# Designing a minibinder against a biotin ligase

The target is biotin--[acetyl-CoA-carboxylase] ligase from the PVC group, possibly just one domain of it.

Target sequence: MEFRFHRKETTASTNADAREGRPGDVFVAEFQTAGRGRLDHEWHAARGENLTFSVVLDAADMSPAEVATFPLVVGLAVTRAVGALLGSSFQVAVKWPNDVLVGGRKICGILCERNGDAVIAGVGLNVNQTDFPSEIAARATSLRLIAGSPFDRDGVLNGIIAEIGDMHSRWLRGGFAALRGAFAAVDCLKGREVAVLATDGDAAPIKGLCGGVQEDGSLLVGETRVYAGEAHVSEIGLTP

Starting binder: MIEIKKEGDFLIFTADRKLNEEEIKEFYLSVLSILDSLAKAGRPTWNPNLFKMTYTPDGRPVIIAEIKGFK

In silico complex, binder last:
Amino acid sequence: MEFRFHRKETTASTNADAREGRPGDVFVAEFQTAGRGRLDHEWHAARGENLTFSVVLDAADMSPAEVATFPLVVGLAVTRAVGALLGSSFQVAVKWPNDVLVGGRKICGILCERNGDAVIAGVGLNVNQTDFPSEIAARATSLRLIAGSPFDRDGVLNGIIAEIGDMHSRWLRGGFAALRGAFAAVDCLKGREVAVLATDGDAAPIKGLCGGVQEDGSLLVGETRVYAGEAHVSEIGLTP
Amino acid sequence: MIEIKKEGDFLIFTADRKLNEEEIKEFYLSVLSILDSLAKAGRPTWNPNLFKMTYTPDGRPVIIAEIKGFK
């Protein structure tokens, strides 16, 4: 698949730009004035140091149930690209449903949309940023912080886009079920005690030993399948 | 039965009773199907990353889905 890159210094959000695009379009910005994370979380990225982009991909033949798995497909692709850059001494993982971690710290956030027959993969990757707001500094990292030297952002972007294209092609052919084996190798929650918190704060969390992400993109926590929420490893004596 | 309510950029899907595990899966799949059907006209978007799941005080599951680009 051939990709077309559209670059801006500033935009409201690259996902919003991508809604007017077609499969193969990649929208890249240095800064987003209205950047969004999942569940009303804001994505914060320093101008010029990171990657903020959205790619439009075909999903005309994918059912709504398969489309719901697409954020995990993007997460897998990012882990492969980041793993190639950092080498085998660093554990790169996906935290269900949409975060990429290195050493337990967030390096990448993913926000996907279904738009007509297309899907949009919005990606924010911390590349060269070393100073994070104190509110997130303990939970965030970047490629530069991990490797000790800066990265060429265009090279990183090209590597991620290549992996997204490959995983997207495999997803079109066999759905998430065909990728689940590869995903299990990067599933940071599998085998851990996990709590999935309700987003409104009133409902009791779902807790248990995590069986990992299932073929339908749900997270198995104890014997319960969880389709939406924010998952955390349950640690004795720690509260974030 | 699923009760559907629109509030701003959100659709709120409420089950009519408490659901067991298999029924929660069926509820989730029904919500996905409804969202995709609603999205077909005019190329509106729906966002699978922005699902929230909670419960009413009497234990009925609720899915909240952000819809953007809906005309």

All structures and effects on binding here are computed, not measured.

## The binder's fourth strand and loops

The first design mutates binder Glu66 to Gln, which is predicted to be neutral for binding. Glu66 has no steady partner on the target, and Gln only grazes target Asp40, so little is gained or lost. The starting design stays.

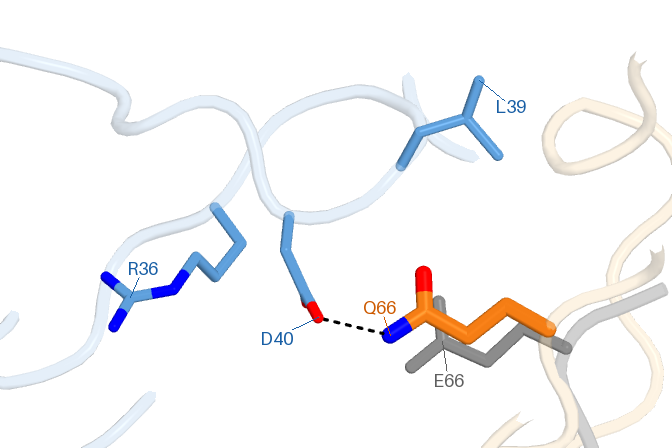
Glu66 to Gln near target Arg36, Leu39 and Asp40, with the old side chain gray, the new one orange and the target blue. Throughout, dashed lines are the polar contacts of just the one model drawn; the discussion ignores those that don't recur across predictions.

Pro48 to Tyr plus Lys68 to Arg, both in binder loops, ties with the best design so far in predicted binding and is not kept. Pro48 rests on target Ala68, while Tyr also reaches Val67 and Cys112 through Arg114, with a backbone hydrogen bond to Cys112. However, Arg68 brings positive charge close to target Arg19 and Arg36, and binder Thr45, Trp46 and Leu50 lose contacts. Gains and losses may cancel.

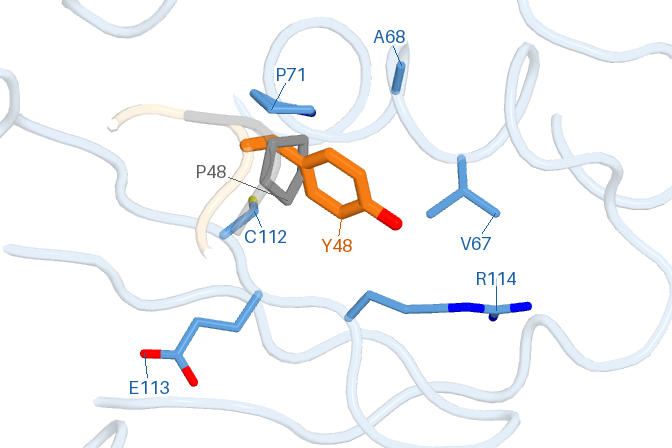
Pro48 to Tyr among target Val67, Ala68, Pro71 and Cys112 through Arg114.

With binder Thr45 to Lys, predicted affinity falls. This loop threonine lies against target Arg19 and Asn115, and lysine keeps only Arg19. Losing a contact while placing a positive charge by an arginine could explain the drop, and Thr45 stays.

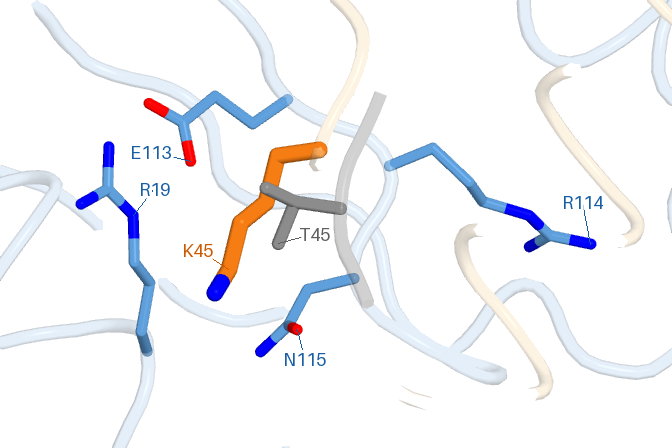
Thr45 to Lys beside target Arg19, Glu113, Arg114 and Asn115.

## Helix 1 and the loops facing target Arg19

Binder Leu32 to Lys is expected to bind far worse than the best design so far. From helix 1, the leucine nestles against target Pro64 and Ala68. The mutant cannot be placed reliably on the target, plausibly because this nonpolar patch offers nothing to compensate a buried charge.

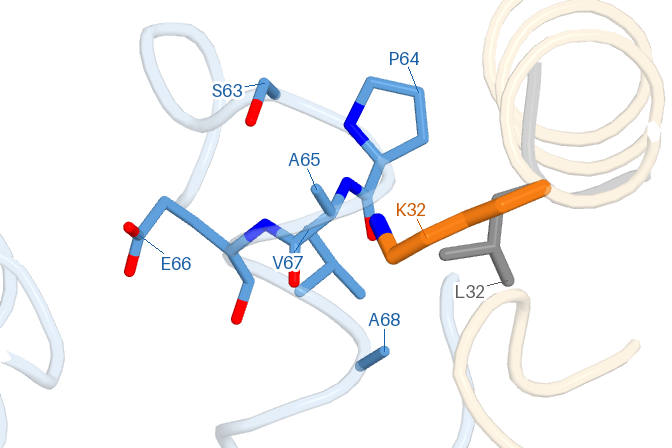
Leu32 to Lys, laid onto the earlier pose, beside target Pro64 and Ala68.

As far as binding goes, binder Lys68 to Glu is predicted to help. The lysine only brushes target Arg19, whereas glutamate settles against it and forms salt bridges with both Arg19 and Arg36. An acid suits this positive patch in a way that neither Lys nor Arg can. Glu68 is carried forward.

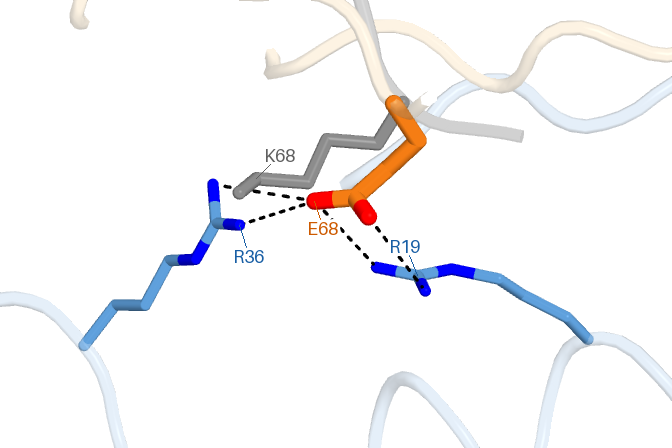
Lys68 to Glu with target Arg19 and Arg36.

Binder Pro44 to Leu with Thr45 to Arg has a large predicted advantage over the best design so far, and both are kept. Leu44 gives up the proline's contacts with target Arg19 and Asn115. Thr45, which here makes a backbone hydrogen bond with target Arg114, gives way to an arginine that lies along Arg19 and Asn115 and forms a salt bridge with Glu113. Binder Lys40 also gains a hydrogen bond to the backbone of target Ala60, and binder Pro48 reaches Cys112.

The salt bridge, which Lys45 did not make, may outweigh the repulsion from Arg19. Since the mutations arrive together, though, neither can take the credit alone.

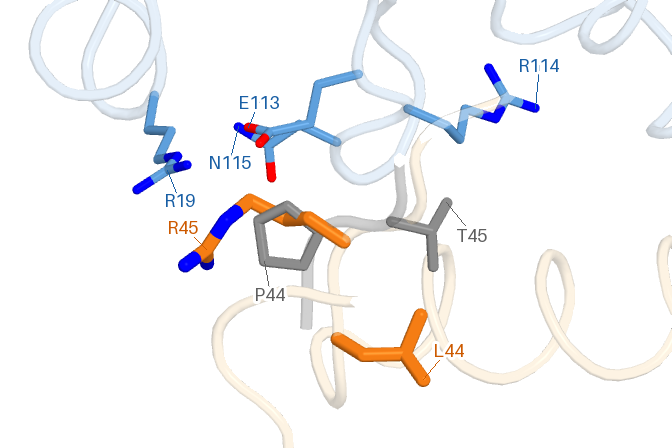
Thr45 to Arg and Pro44 to Leu near target Arg19, Glu113, Arg114 and Asn115.

## Helix 1 and strand 3

For binder Ala39 to Ser, predicted affinity drops sharply. The helix alanine lightly touches target Arg114 and Gly116, and serine adds a hydrogen bond to the Gly116 backbone. The contacts don't explain the loss, but they show that an extra hydrogen bond is no guarantee of improvement.

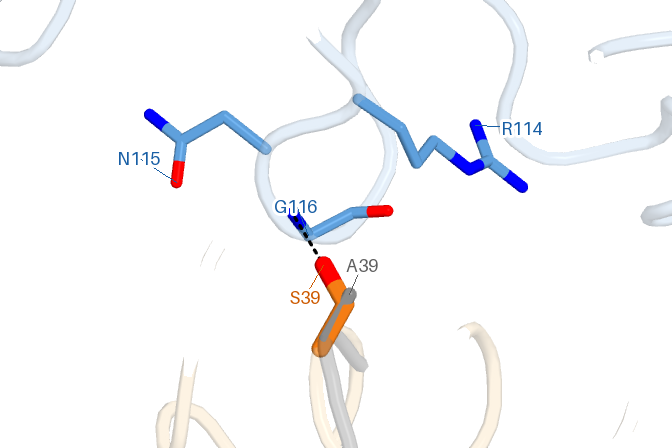
Ala39 to Ser by target Arg114, Asn115 and Gly116.

Binder Tyr28 to Ile is predicted to bind much worse than the best design so far. The helix tyrosine leans on target Tyr227, and with isoleucine the model finds no dependable binding arrangement. A shorter, branched side chain probably cannot replace the broad contact between two aromatic residues.

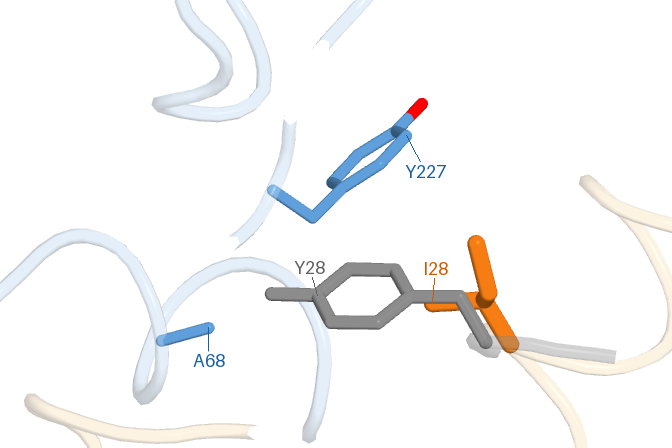
Tyr28 to Ile with target Ala68 and Tyr227.

In the binder's third strand, Met53 to Ile is computed to be neutral for binding. Methionine skims target Ala228, while isoleucine sits against both Ala228 and Tyr227, and binder Pro48 picks up target Glu113. The added contacts bring no clear benefit, so Met53 stays.

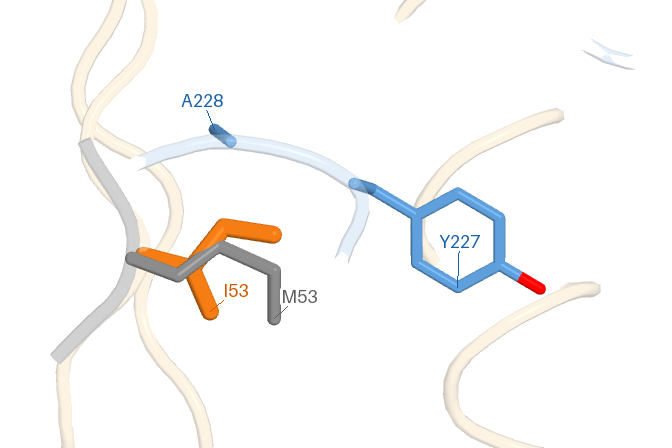
Met53 to Ile beside target Tyr227 and Ala228.

Binder Leu32 to Lys, now tested alongside Leu44, Arg45 and Glu68, loses heavily to the best design so far in predicted binding. Leucine still covers target Pro64, and lysine again leaves the binder's placement uncertain. The improvements elsewhere apparently cannot offset a charge here.

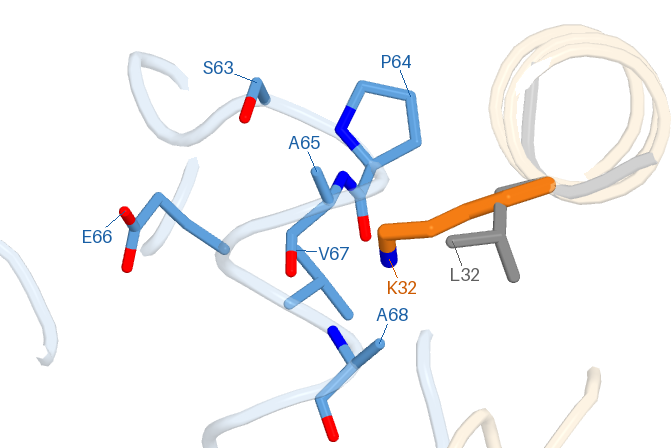
Leu32 to Lys, overlaid on the earlier pose, by target Ser63 through Ala68.

## Around target Glu113, Arg114 and Asp117

With binder Arg45 to Glu, expected affinity falls steeply. Glutamate still touches target Arg19 and Asn115, and binder Asn49 gains a contact with target Asn98, but the salt bridge to Glu113 is gone. Although an acid might seem a good match for Arg19, it forms no salt bridge there. This suggests that Glu113 is the partner that counts at this position.

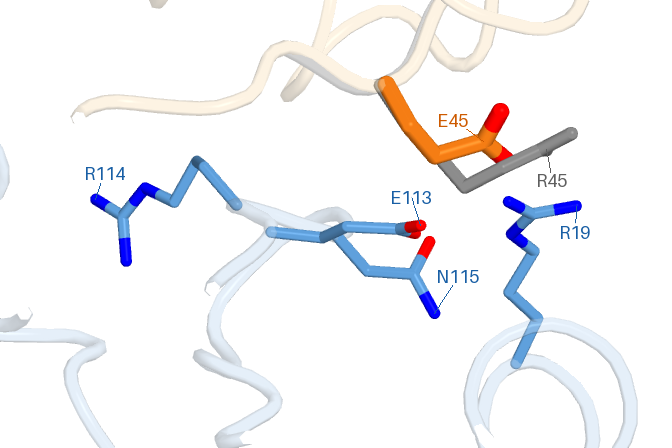
Arg45 to Glu among target Arg19, Glu113, Arg114 and Asn115.

Binder Asp36 to Tyr should bind far more weakly than the best design so far, according to the model. The helix aspartate rests on target Pro64 and forms a salt bridge with Arg114. Tyrosine yields no trustworthy complex, perhaps because it both removes the charge and crowds the site.

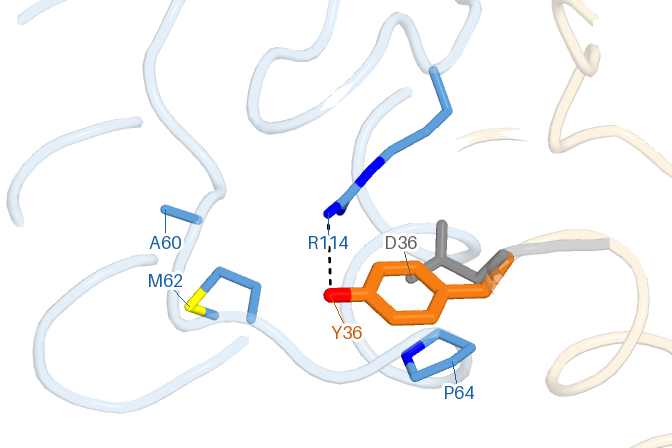
Asp36 to Tyr near target Ala60, Met62, Pro64 and Arg114.

For binding, Lys40 to Tyr in the binder's helix is predicted to be very harmful. Despite sitting near the positive Arg114 of the target, lysine hydrogen-bonds to the Ala60 backbone and forms a salt bridge with Asp117. Tyrosine merely grazes Asp117, and binder Arg45 loses target Asn115. New contacts elsewhere, including a salt bridge from binder Lys25 to target Asp216, apparently don't compensate, so Lys40 stays.

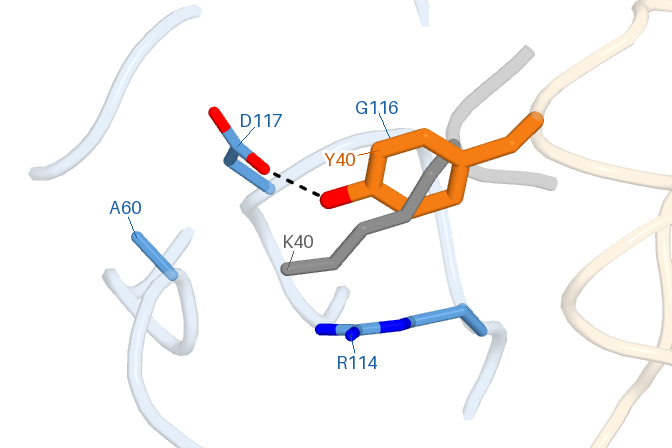
Lys40 to Tyr with target Ala60, Arg114, Gly116 and Asp117.

## The central loop, strand 3 and helix 1

Binder Pro48 to Arg with Phe51 to Gln is at a large predicted disadvantage against the best design so far. Proline fits against target Ala68, Pro71 and Cys112. Arginine touches Val67 and Ala68 and makes a backbone hydrogen bond with Cys112, but brings its charge near Arg114. Gln51 trades faint contact with target Ala228 and Gly229 for a hydrogen bond with Arg38 involving backbone. Binder Arg45 also loses its salt bridge to target Glu113, a plausible cost that can't be pinned on either mutation.

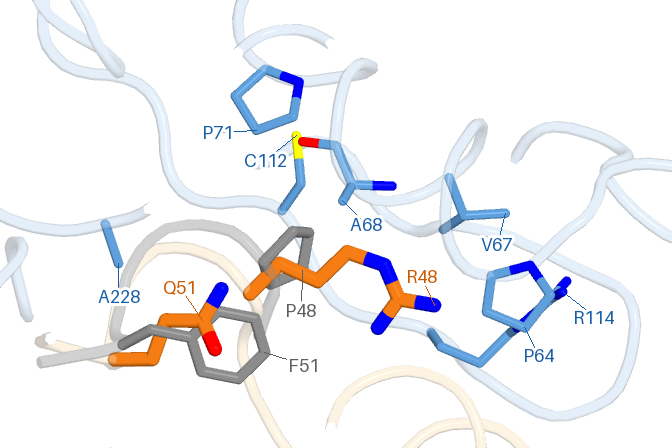
Pro48 to Arg and Phe51 to Gln, with target Ala68, Pro71, Cys112, Arg114 and Ala228.

For binder Lys40 to Ala plus Phe51 to Pro, modelled affinity plunges, and no reliable complex emerges. Alanine cannot make the lysine's bonds to target Ala60 and Asp117. Phe51 has little target contact to lose, but proline could distort its strand. Either or both may be responsible.

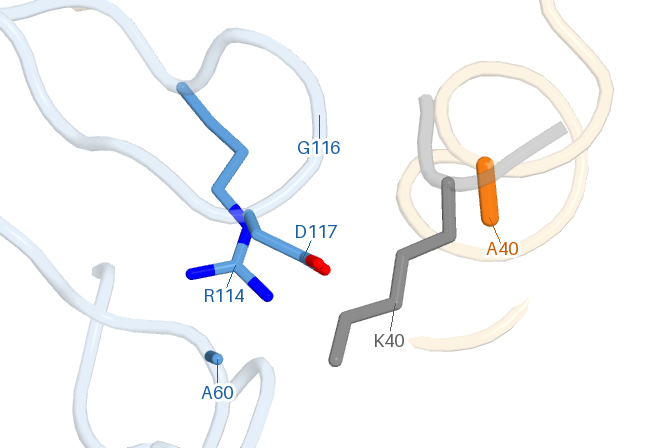
Lys40 to Ala beside target Ala60, Arg114, Gly116 and Asp117.

Binder Phe51 to Glu, on its own, is predicted to bind better than the best design so far and is kept. Phenylalanine's light touch on target Ala228 and Gly229 disappears, and glutamate finds no steady partner. The adjacent binder loop rearranges its contacts: Pro48 gains target Glu113, Asn49 gains Pro97 but loses Leu111 and its hydrogen bond to Cys112, and Leu50 leaves Leu111. These changes don't clearly explain the gain, though the aromatic ring seems dispensable.

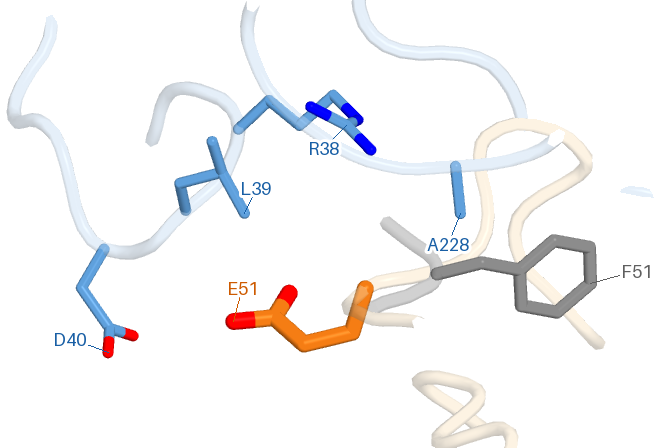
Phe51 to Glu near target Arg38, Leu39, Asp40 and Ala228.

Binder Asp36 to Gln with Lys40 to Trp is computed to be severely detrimental to binding, with no convincing placement on the target. The pair removes the charges that bridge to target Arg114 and Asp117, respectively. That fits the earlier losses at both positions, although the two effects cannot be separated here.

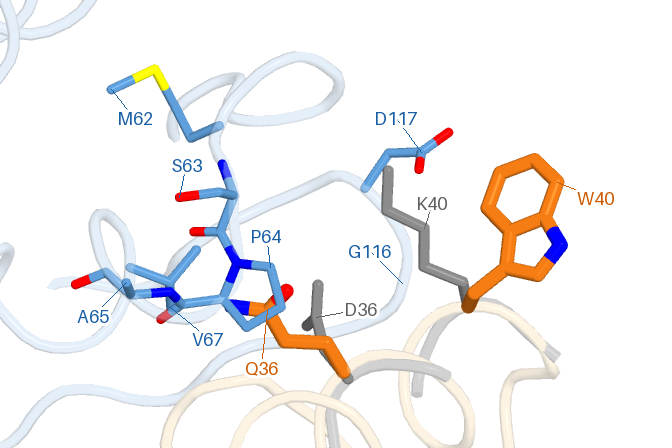
Asp36 to Gln and Lys40 to Trp, laid onto the earlier pose, near target Met62, Pro64, Gly116 and Asp117.

## The interface as a whole

The best design overall carries Pro44 to Leu, Thr45 to Arg, Phe51 to Glu and Lys68 to Glu. It is predicted to bind far better than the start, with a confidently modelled interface.

Final binder: MIEIKKEGDFLIFTADRKLNEEEIKEFYLSVLSILDSLAKAGRLRWNPNLEKMTYTPDGRPVIIAEIEGFK

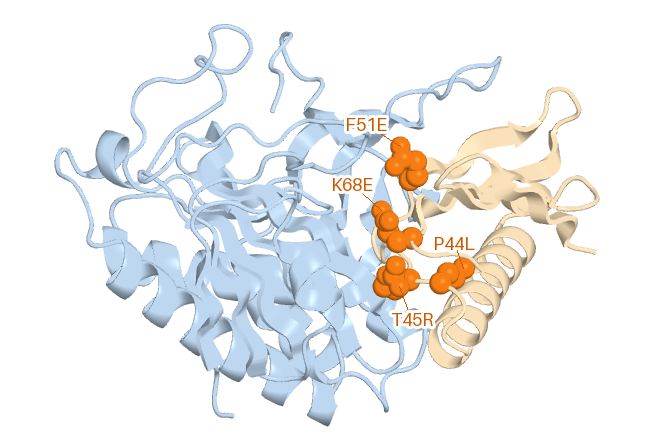
The final complex, with the target pale blue, the binder pale orange and the mutated side chains as orange spheres.

The predictions favor a binder whose helix offers an aromatic residue at 28 for target Tyr227, a nonpolar one at 32 for Pro64, an acid at 36 for Arg114, and lysine at 40 for Asp117 and the Ala60 backbone. In the loops, they favor arginine at 45 to reach target Glu113 and an acid at 68 facing Arg19. Binder Trp46 and Pro48 cover the surface around target Val67 and Cys112 through Arg114, although Trp46 is never varied. Glutamate is preferred at binder position 51 for unclear reasons, while 53 and 66 tolerate conservative mutations.

In the binder, the predictions argue against lysine at 32, isoleucine at 28, serine at 39, lysine or glutamate at 45, and giving up the charges at 36 and 40.